# Mutating a minibinder against a FAS1-like dehydratase domain

The starting design is a 70-residue helical minibinder that rests its third and fourth helices against a largely helical patch of its target, a FAS1-like dehydratase domain-containing protein from Burkholderiales.

Target: MLDKNLIGHSFGQRQVKVEEWPVRWYANAIGETNPEYSNVAAAQAAGLPSLRVPPTFLSCLEGWLFKTFDLLAMAKIEPSRVLHAEQQYDYHAPVHVGDTLTYEPKIVDVYDKKDGALEFLVKETRITNQHGAHVADSRTVLVQRRV

Starting design: NEEKEDEATEEAIDEVVRLNPGIDREELRNILRKYVRNPRILDRLLRKFYPKQAGQIFIYFFQALMEVFK

Co-folded model of the target and the binder:
Amino acid sequence: MLDKNLIGHSFGQRQVKVEEWPVRWYANAIGETNPEYSNVAAAQAAGLPSLRVPPTFLSCLEGWLFKTFDLLAMAKIEPSRVLHAEQQYDYHAPVHVGDTLTYEPKIVDVYDKKDGALEFLVKETRITNQHGAHVADSRTVLVQRRV
Amino acid sequence: NEEKEDEATEEAIDEVVRLNPGIDREELRNILRKYVRNPRILDRLLRKFYPKQAGQIFIYFFQALMEVFK
């Protein structure tokens, strides 16, 4: 049974600078063909400071800063009991190479369904940049079977 | 640089093999080292040769690269 006292737990803040190399590697991996993702001159001609950052890159950074295993351990979730995990992003401002992003994940909800057979943990992460601007939010829902 | 790429490769292999002991360490090493600079081909080959673990391998390798180049 998940502890409802987890609600309000903050994982603290961790920061990452958006570097050109990881952006290039990630964009190539997901099959982006627009030269703005791989050619700095092309991106600068389009008005960017460096390579275009794919929106989904923020999810990779979140996983690097806050490992899923640490969430499971803190919440006392057995990995073998996890039935489903999903993550959703809402984007509010652009992200550029050179930005320093601050992530702060918090547990915002714990609840059950089907008479306690399914347990849900909800984590939300606020993402801000070096100017304090709110650039994105993420919401992660983990579902585990109680037994 | 190649030394850091090799370090990331070994870190990723250690994690993958720990969770999937049937995976051939040397085979995976050769694929990761050969295609570290061509991740589109890497993703395609991982899906071909390790269809059940491709996403896991890719994520651990990316995280290892981020760690060694931070």
């Amino acid at each position: 049974m998940l502890d409802k006292n987890l609600i309000g737990h903050s994982f603290g803040q961790r920061q990452v600078k958006v570097e050109e190399w990881p952006v290039r590697w990630y964009a190539n991996a997901i099959g982006e063909t627009n030269p703005e993702y791989s050619n700095v001159a092309a991106a600068q001609a389009a008005g960017l400071p460096s390579l275009r950052v794919p929106p989904t890159f923020l999810s990779c950074l979140e996983g690097w800063l806050f490992k899923t295993f640490d969430l499971l351990a803190m919440a006392k979730i057995e990995p073998s009991r996890v039935l489903h995990a999903e993550q959703q992003y809402d984007y509010h401002a652009p992200v550029h190479v050179g930005d320093t992003l601050t992530y702060e994940p918090k547990i915002v909800d714990v609840y059950d369904k089907k008479d306690g057979a399914l347990e849900f943990l909800v984590k939300e992460t606020r993402i801000t940049n070096q100017h304090g601007a709110h650039v994105a939010d993420s919401r992660t829902v983990l579902v585990q079977r109680r037994v | 640089n190649e030394e850091k790429e090799d370090e990331a490769t070994e870190e990723a292999i250690d994690e993958v093999v720990r969770l999937n002991p049937g995976i051939d360490r040397e085979e995976l090493r050769n694929i990761l080292r050969k295609y570290v600079r061509n991740p589109r081909i890497l993703d395609r080959l991982l899906r071909k040769f390790y269809p059940k673990q491709a996403g896991q391998i890719f994520i651990y390798f990316f995280q290892a690269l981020m760690e060694v180049f931070k």

Binder residues P39, L42, F58, F61, F62 and L65 gather around target W25, which also makes a hydrogen bond to the backbone of binder V36. The end of helix 4 meets target W21 and W64.

All structures and outcomes here are computed, and none has been confirmed by experiment. Each trial mutates the incumbent, the best design so far.

## Trial 1: F58L

Q: Binder F58, in helix 4, lies against target W25 and A29. Is F58L an upgrade?

A: Yes, a large predicted upgrade, and it becomes the incumbent. Leucine keeps both contacts, while binder E67 gains a hydrogen bond to target W64 and binder Q63 leaves target K67. The smaller side chain may let the helix settle better.

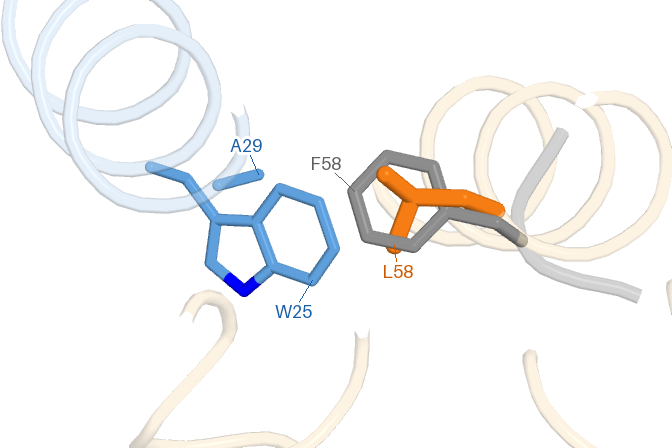
F58L beside target W25 and A29, with the old side chain gray, the new one orange and target residues blue. These views use one predicted model apiece and draw its polar contacts as dashes; the text goes by what most predictions agree on, which may be fewer bonds.

## Trial 2: E67M

Q: Binder E67, in helix 4, hydrogen-bonds to target W64. Is binding preserved, improved, or reduced following E67M?

A: Sharply reduced, by prediction. No reliable pose emerges, perhaps because methionine cannot replace the carboxylate as a partner for the indole NH.

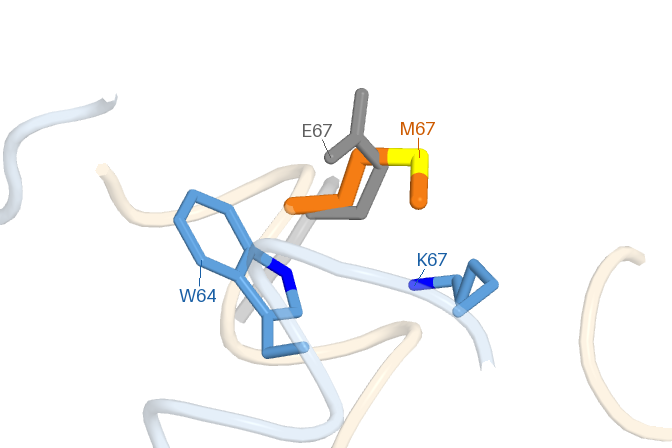
E67M near target W64 and K67.

## Trial 3: L65V/F69Y

Q: In helix 4, binder L65 touches target W21 and W25, and binder F69 touches W21. What does L65V/F69Y do to target engagement?

A: Engagement is predicted to be much weaker, with no dependable placement. Valine is shorter and less suited to helices than leucine, but this trial cannot separate the two mutations.

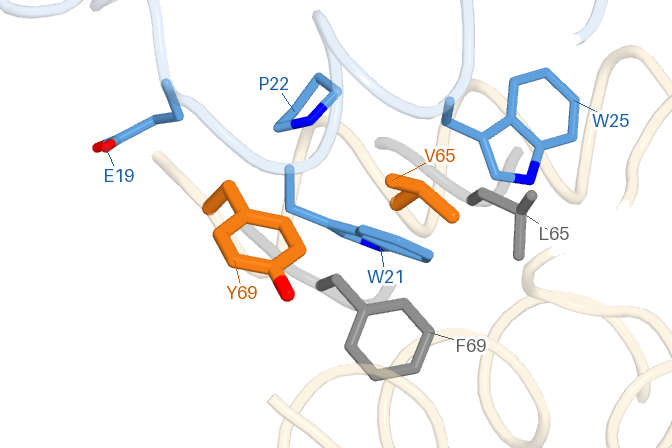
L65V/F69Y near target W21, P22 and W25.

## Trial 4: F62M

Q: Binder F62, in helix 4, sits among target P22, W25, Y26, F57 and C60. Would F62M be preferred over the incumbent?

A: Yes, it is predicted to bind far better and is carried forward. Methionine retains all but P22, and binder D43 now reaches target A29. A flexible chain probably fits this aromatic pocket more easily than a rigid ring.

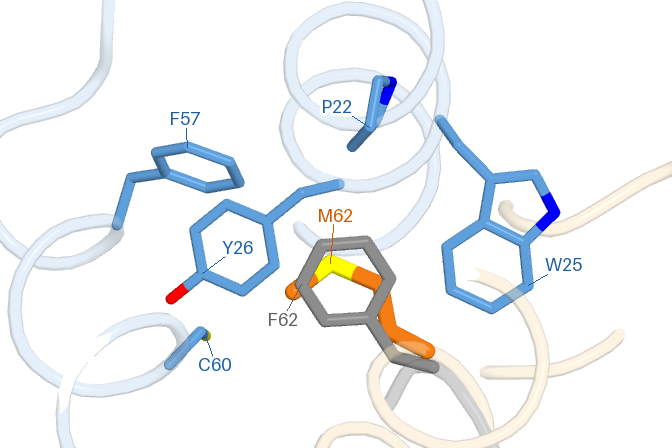
F62M among target P22, W25, Y26, F57 and C60.

## Trial 5: P39W

Q: Binder P39, in helix 3, nestles against target W25, N28 and A29. P39W: keep or toss?

A: Toss; predicted binding worsens greatly. The binder cannot be placed with confidence, suggesting that this spot has no room for an indole.

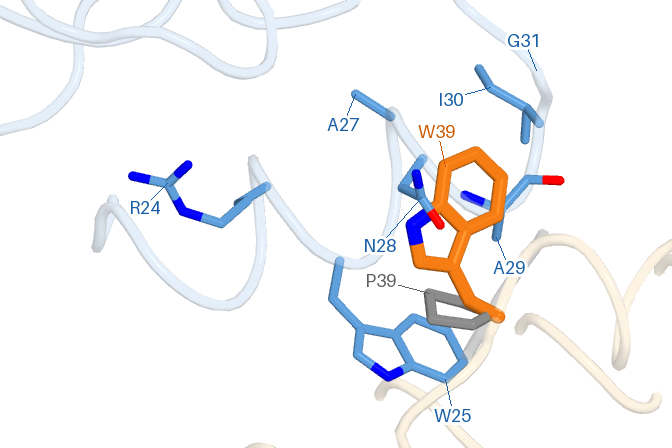
P39W laid onto the earlier design's pose, near target W25, N28 and A29.

## Trial 6: M62I/E67F

Q: Binder M62 contacts target W25, Y26, F57 and C60, while binder E67 hydrogen-bonds to target W64. Is M62I/E67F an upgrade?

A: No, a steep predicted downgrade, with no trustworthy pose. Losing the glutamate may suffice, as in trial 2, so isoleucine's own effect is unknown.

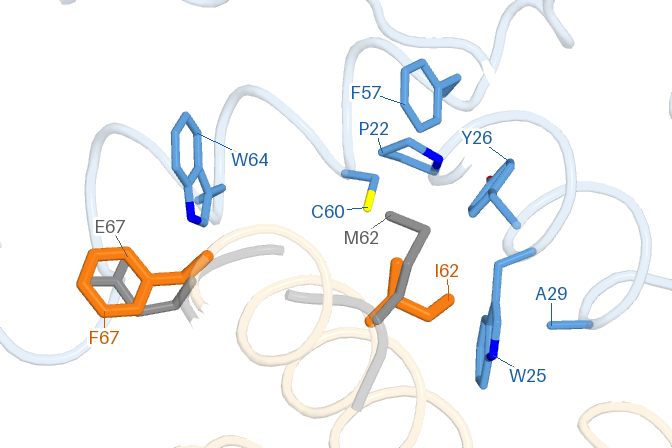
M62I/E67F near target W25, Y26, F57, C60 and W64.

## Trial 7: L42Y

Q: Binder L42, in helix 3, leans on target W25. Is binding preserved, improved, or reduced following L42Y?

A: Modelled binding is greatly reduced. Tyrosine finds no lasting contact, and binder R40 loses target N28 and G31, although binder M62 and Q63 gain target P22 and C60, respectively. The larger ring may displace helix 3.

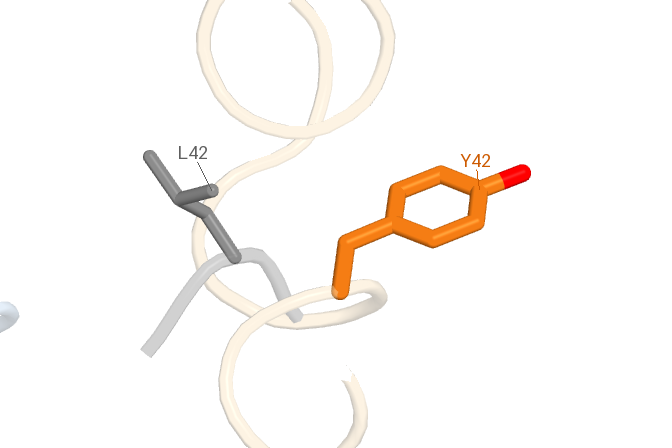
L42Y, with the old binder laid onto the new pose.

## Trial 8: D43G

Q: Binder D43, in helix 3, touches target A29. Predict the consequence of D43G for engagement.

A: Stronger engagement is expected, making this the incumbent. Glycine only grazes A29, but binder R47 now hydrogen-bonds to that residue's backbone. Binder R40 trades its backbone bond to target N28 for side-chain bonds to N28 and the target E32 backbone. Contacts with target G31 and F57 lapse. Removing the carboxylate may free both arginines to face the target.

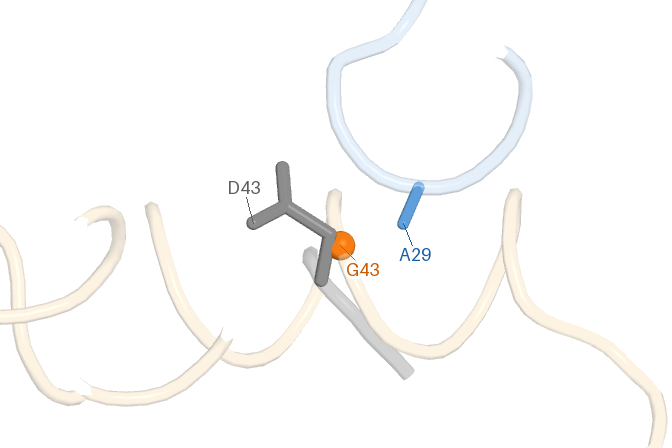
D43G beside target A29.

## Trial 9: M66F

Q: Binder M66, in helix 4, meets target P22, L61 and W64. Would M66F be preferred over the incumbent?

A: No, the incumbent is predicted to bind better. Phenylalanine adds target F57 and C60, but binder L58 loses target W25, binder L65 loses target W21, and binder Q63 loses its hydrogen bond to the C60 backbone. The ring seems to pry its neighbours away.

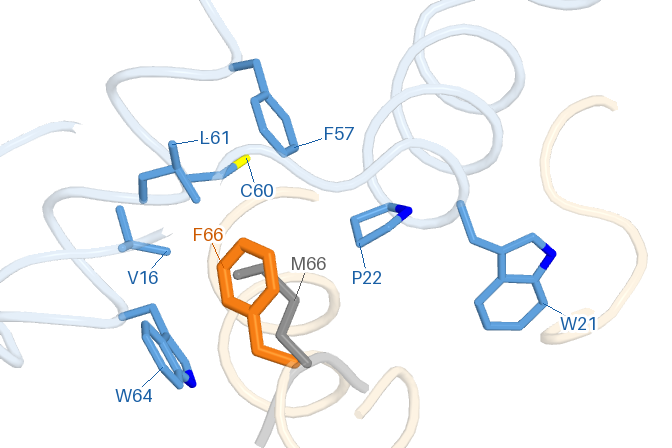
M66F among target P22, F57, C60, L61 and W64.

## Trial 10: I59T

Q: Binder I59, in helix 4, touches target C60. I59T: keep or toss?

A: Either; computed binding is about the same, so the incumbent stays. Threonine, also beta-branched, keeps the contact, which apparently tolerates some polarity.

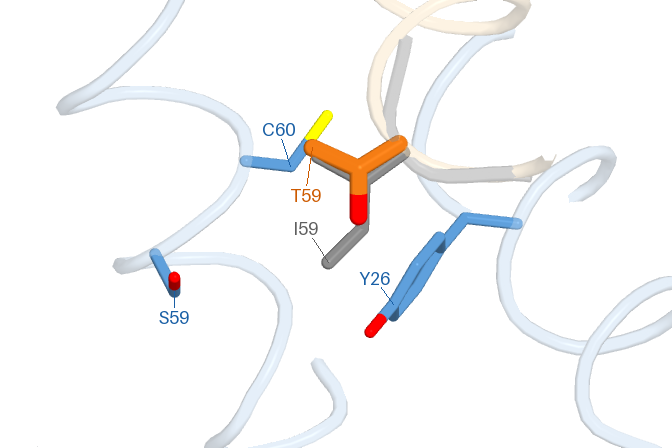
I59T near target Y26, S59 and C60.

## Trial 11: P39F

Q: Binder P39 still sits against target W25, N28 and A29. Is P39F an upgrade?

A: No, a large predicted downgrade. Phenylalanine keeps W25 and A29, but binder V36, L42 and L58 all lose their hold on W25. As with tryptophan, added bulk or the loss of proline's rigidity probably unsettles this cluster.

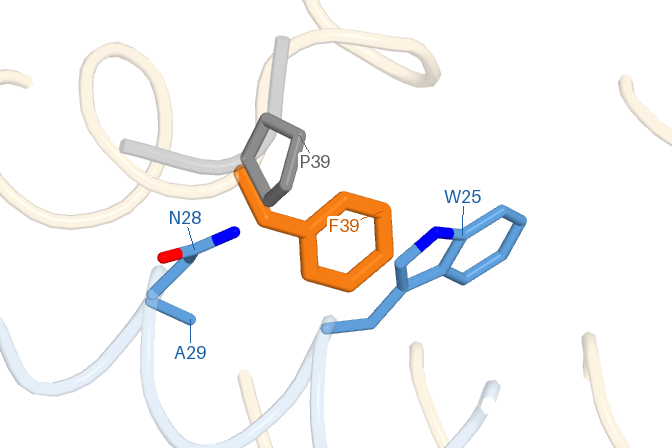
P39F beside target W25, N28 and A29.

## Trial 12: L65I

Q: Binder L65 bridges target W21 and W25. Is binding preserved, improved, or reduced following L65I?

A: Reduced, by prediction. Isoleucine touches both tryptophans, binder Y60 and E67 gain packing against target F69 and W64, respectively, and binder M66 loses target P22. These contacts do not clearly explain the drop, though beta-branching may fit poorly here.

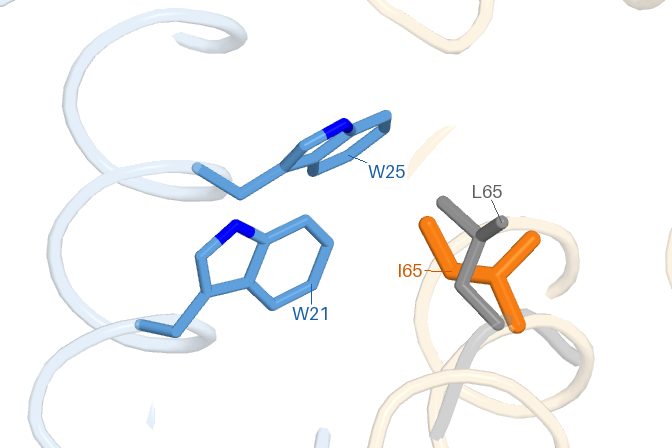
L65I beside target W21 and W25.

## Trial 13: E11M/E15D

Q: In helix 1, binder E11 has no consistent target contact, and binder E15 touches target F69. Predict the consequence of E11M/E15D.

A: Engagement is predicted to strengthen, and both mutations are carried forward. M11 stays off the target, D15 keeps its contact, and binder M62 regains target F57. The cause is unclear, and neither mutation can be credited alone.

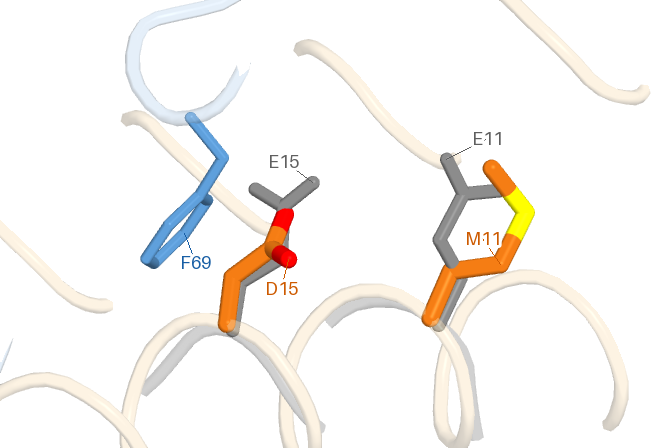
E11M/E15D, with target F69.

## Trial 14: R18K

Q: Binder R18, in helix 1, lies along target F69. Would R18K be preferred over the incumbent?

A: No; neither is predicted to bind better, so arginine stays. Lysine keeps the contact, presumably offering the ring a similar aliphatic stem.

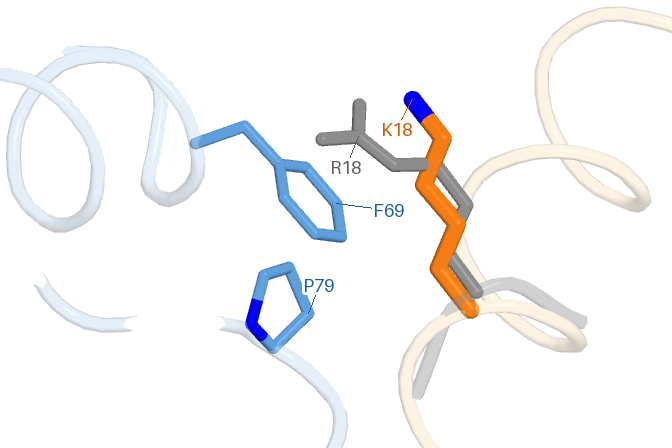
R18K near target F69 and P79.

## Trial 15: Q63I

Q: Binder Q63, in helix 4, touches target C60, G63 and W64 and hydrogen-bonds to the C60 backbone. Q63I: keep or toss?

A: Either; predicted binding hardly changes, and the incumbent stands. Isoleucine touches the same residues without the hydrogen bond, while binder M66 shifts from target L61 to C60. Nonpolar packing may compensate for the bond.

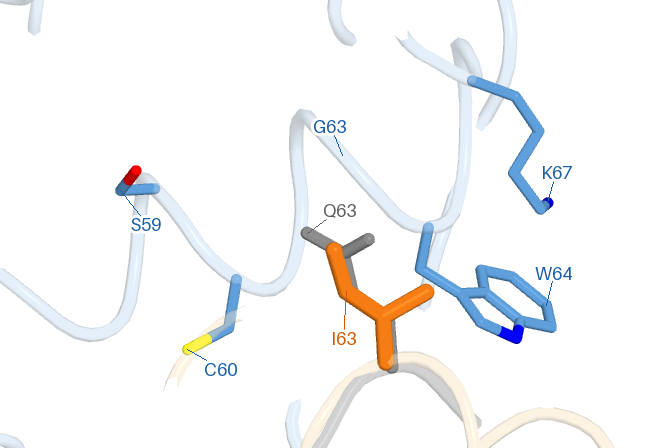
Q63I near target C60, G63 and W64.

## Trial 16: F69Y

Q: Binder F69, at the end of helix 4, rests on target W21. Is F69Y an upgrade?

A: No, more of a predicted sidegrade, and it is not adopted. Tyrosine keeps the aromatic contact. This points to L65V as the likelier problem in trial 3, although the background differed.

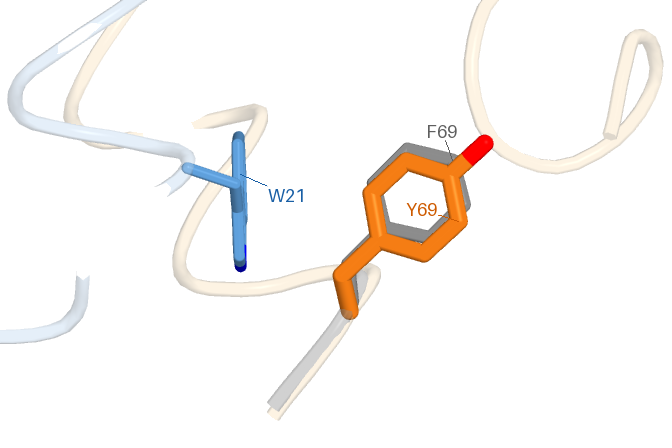
Binder F69Y beside target W21.

## The overall best: E11M/E15D/D43G/F58L/F62M

The design from trial 13 is predicted to bind far better than the start, with a confidently modelled interface.

Final design: NEEKEDEATEMAIDDVVRLNPGIDREELRNILRKYVRNPRILGRLLRKFYPKQAGQILIYFMQALMEVFK

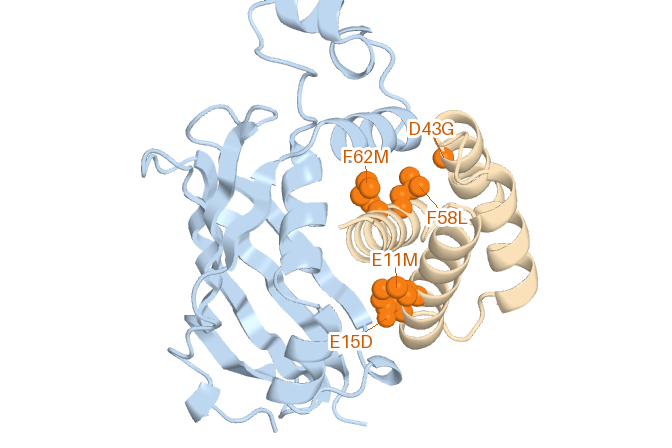
The final complex, with the target pale blue, the binder pale orange and side chains that differ from the start as orange spheres.

## What this target wants from a binder

The predictions favor a snug nonpolar collar around target W25, built from binder P39, L42, L58, F61, M62 and L65. Leucine is preferred to phenylalanine at 58 and to isoleucine at 65, and flexible methionine is preferred to phenylalanine at 62 and 66.

Around that core, they favor binder E67 as a hydrogen-bond partner for target W64, and glycine at 43, with binder R40 and R47 reaching the target backbone. In helix 1, M11 and D15 are favored as a pair. Binder positions 18, 59, 63 and 69 tolerate the replacements tried.

The changes to avoid are aromatic rings at binder positions 39, 42, 58, 62 and 66, beta-branching at 65, and nonpolar side chains at 67.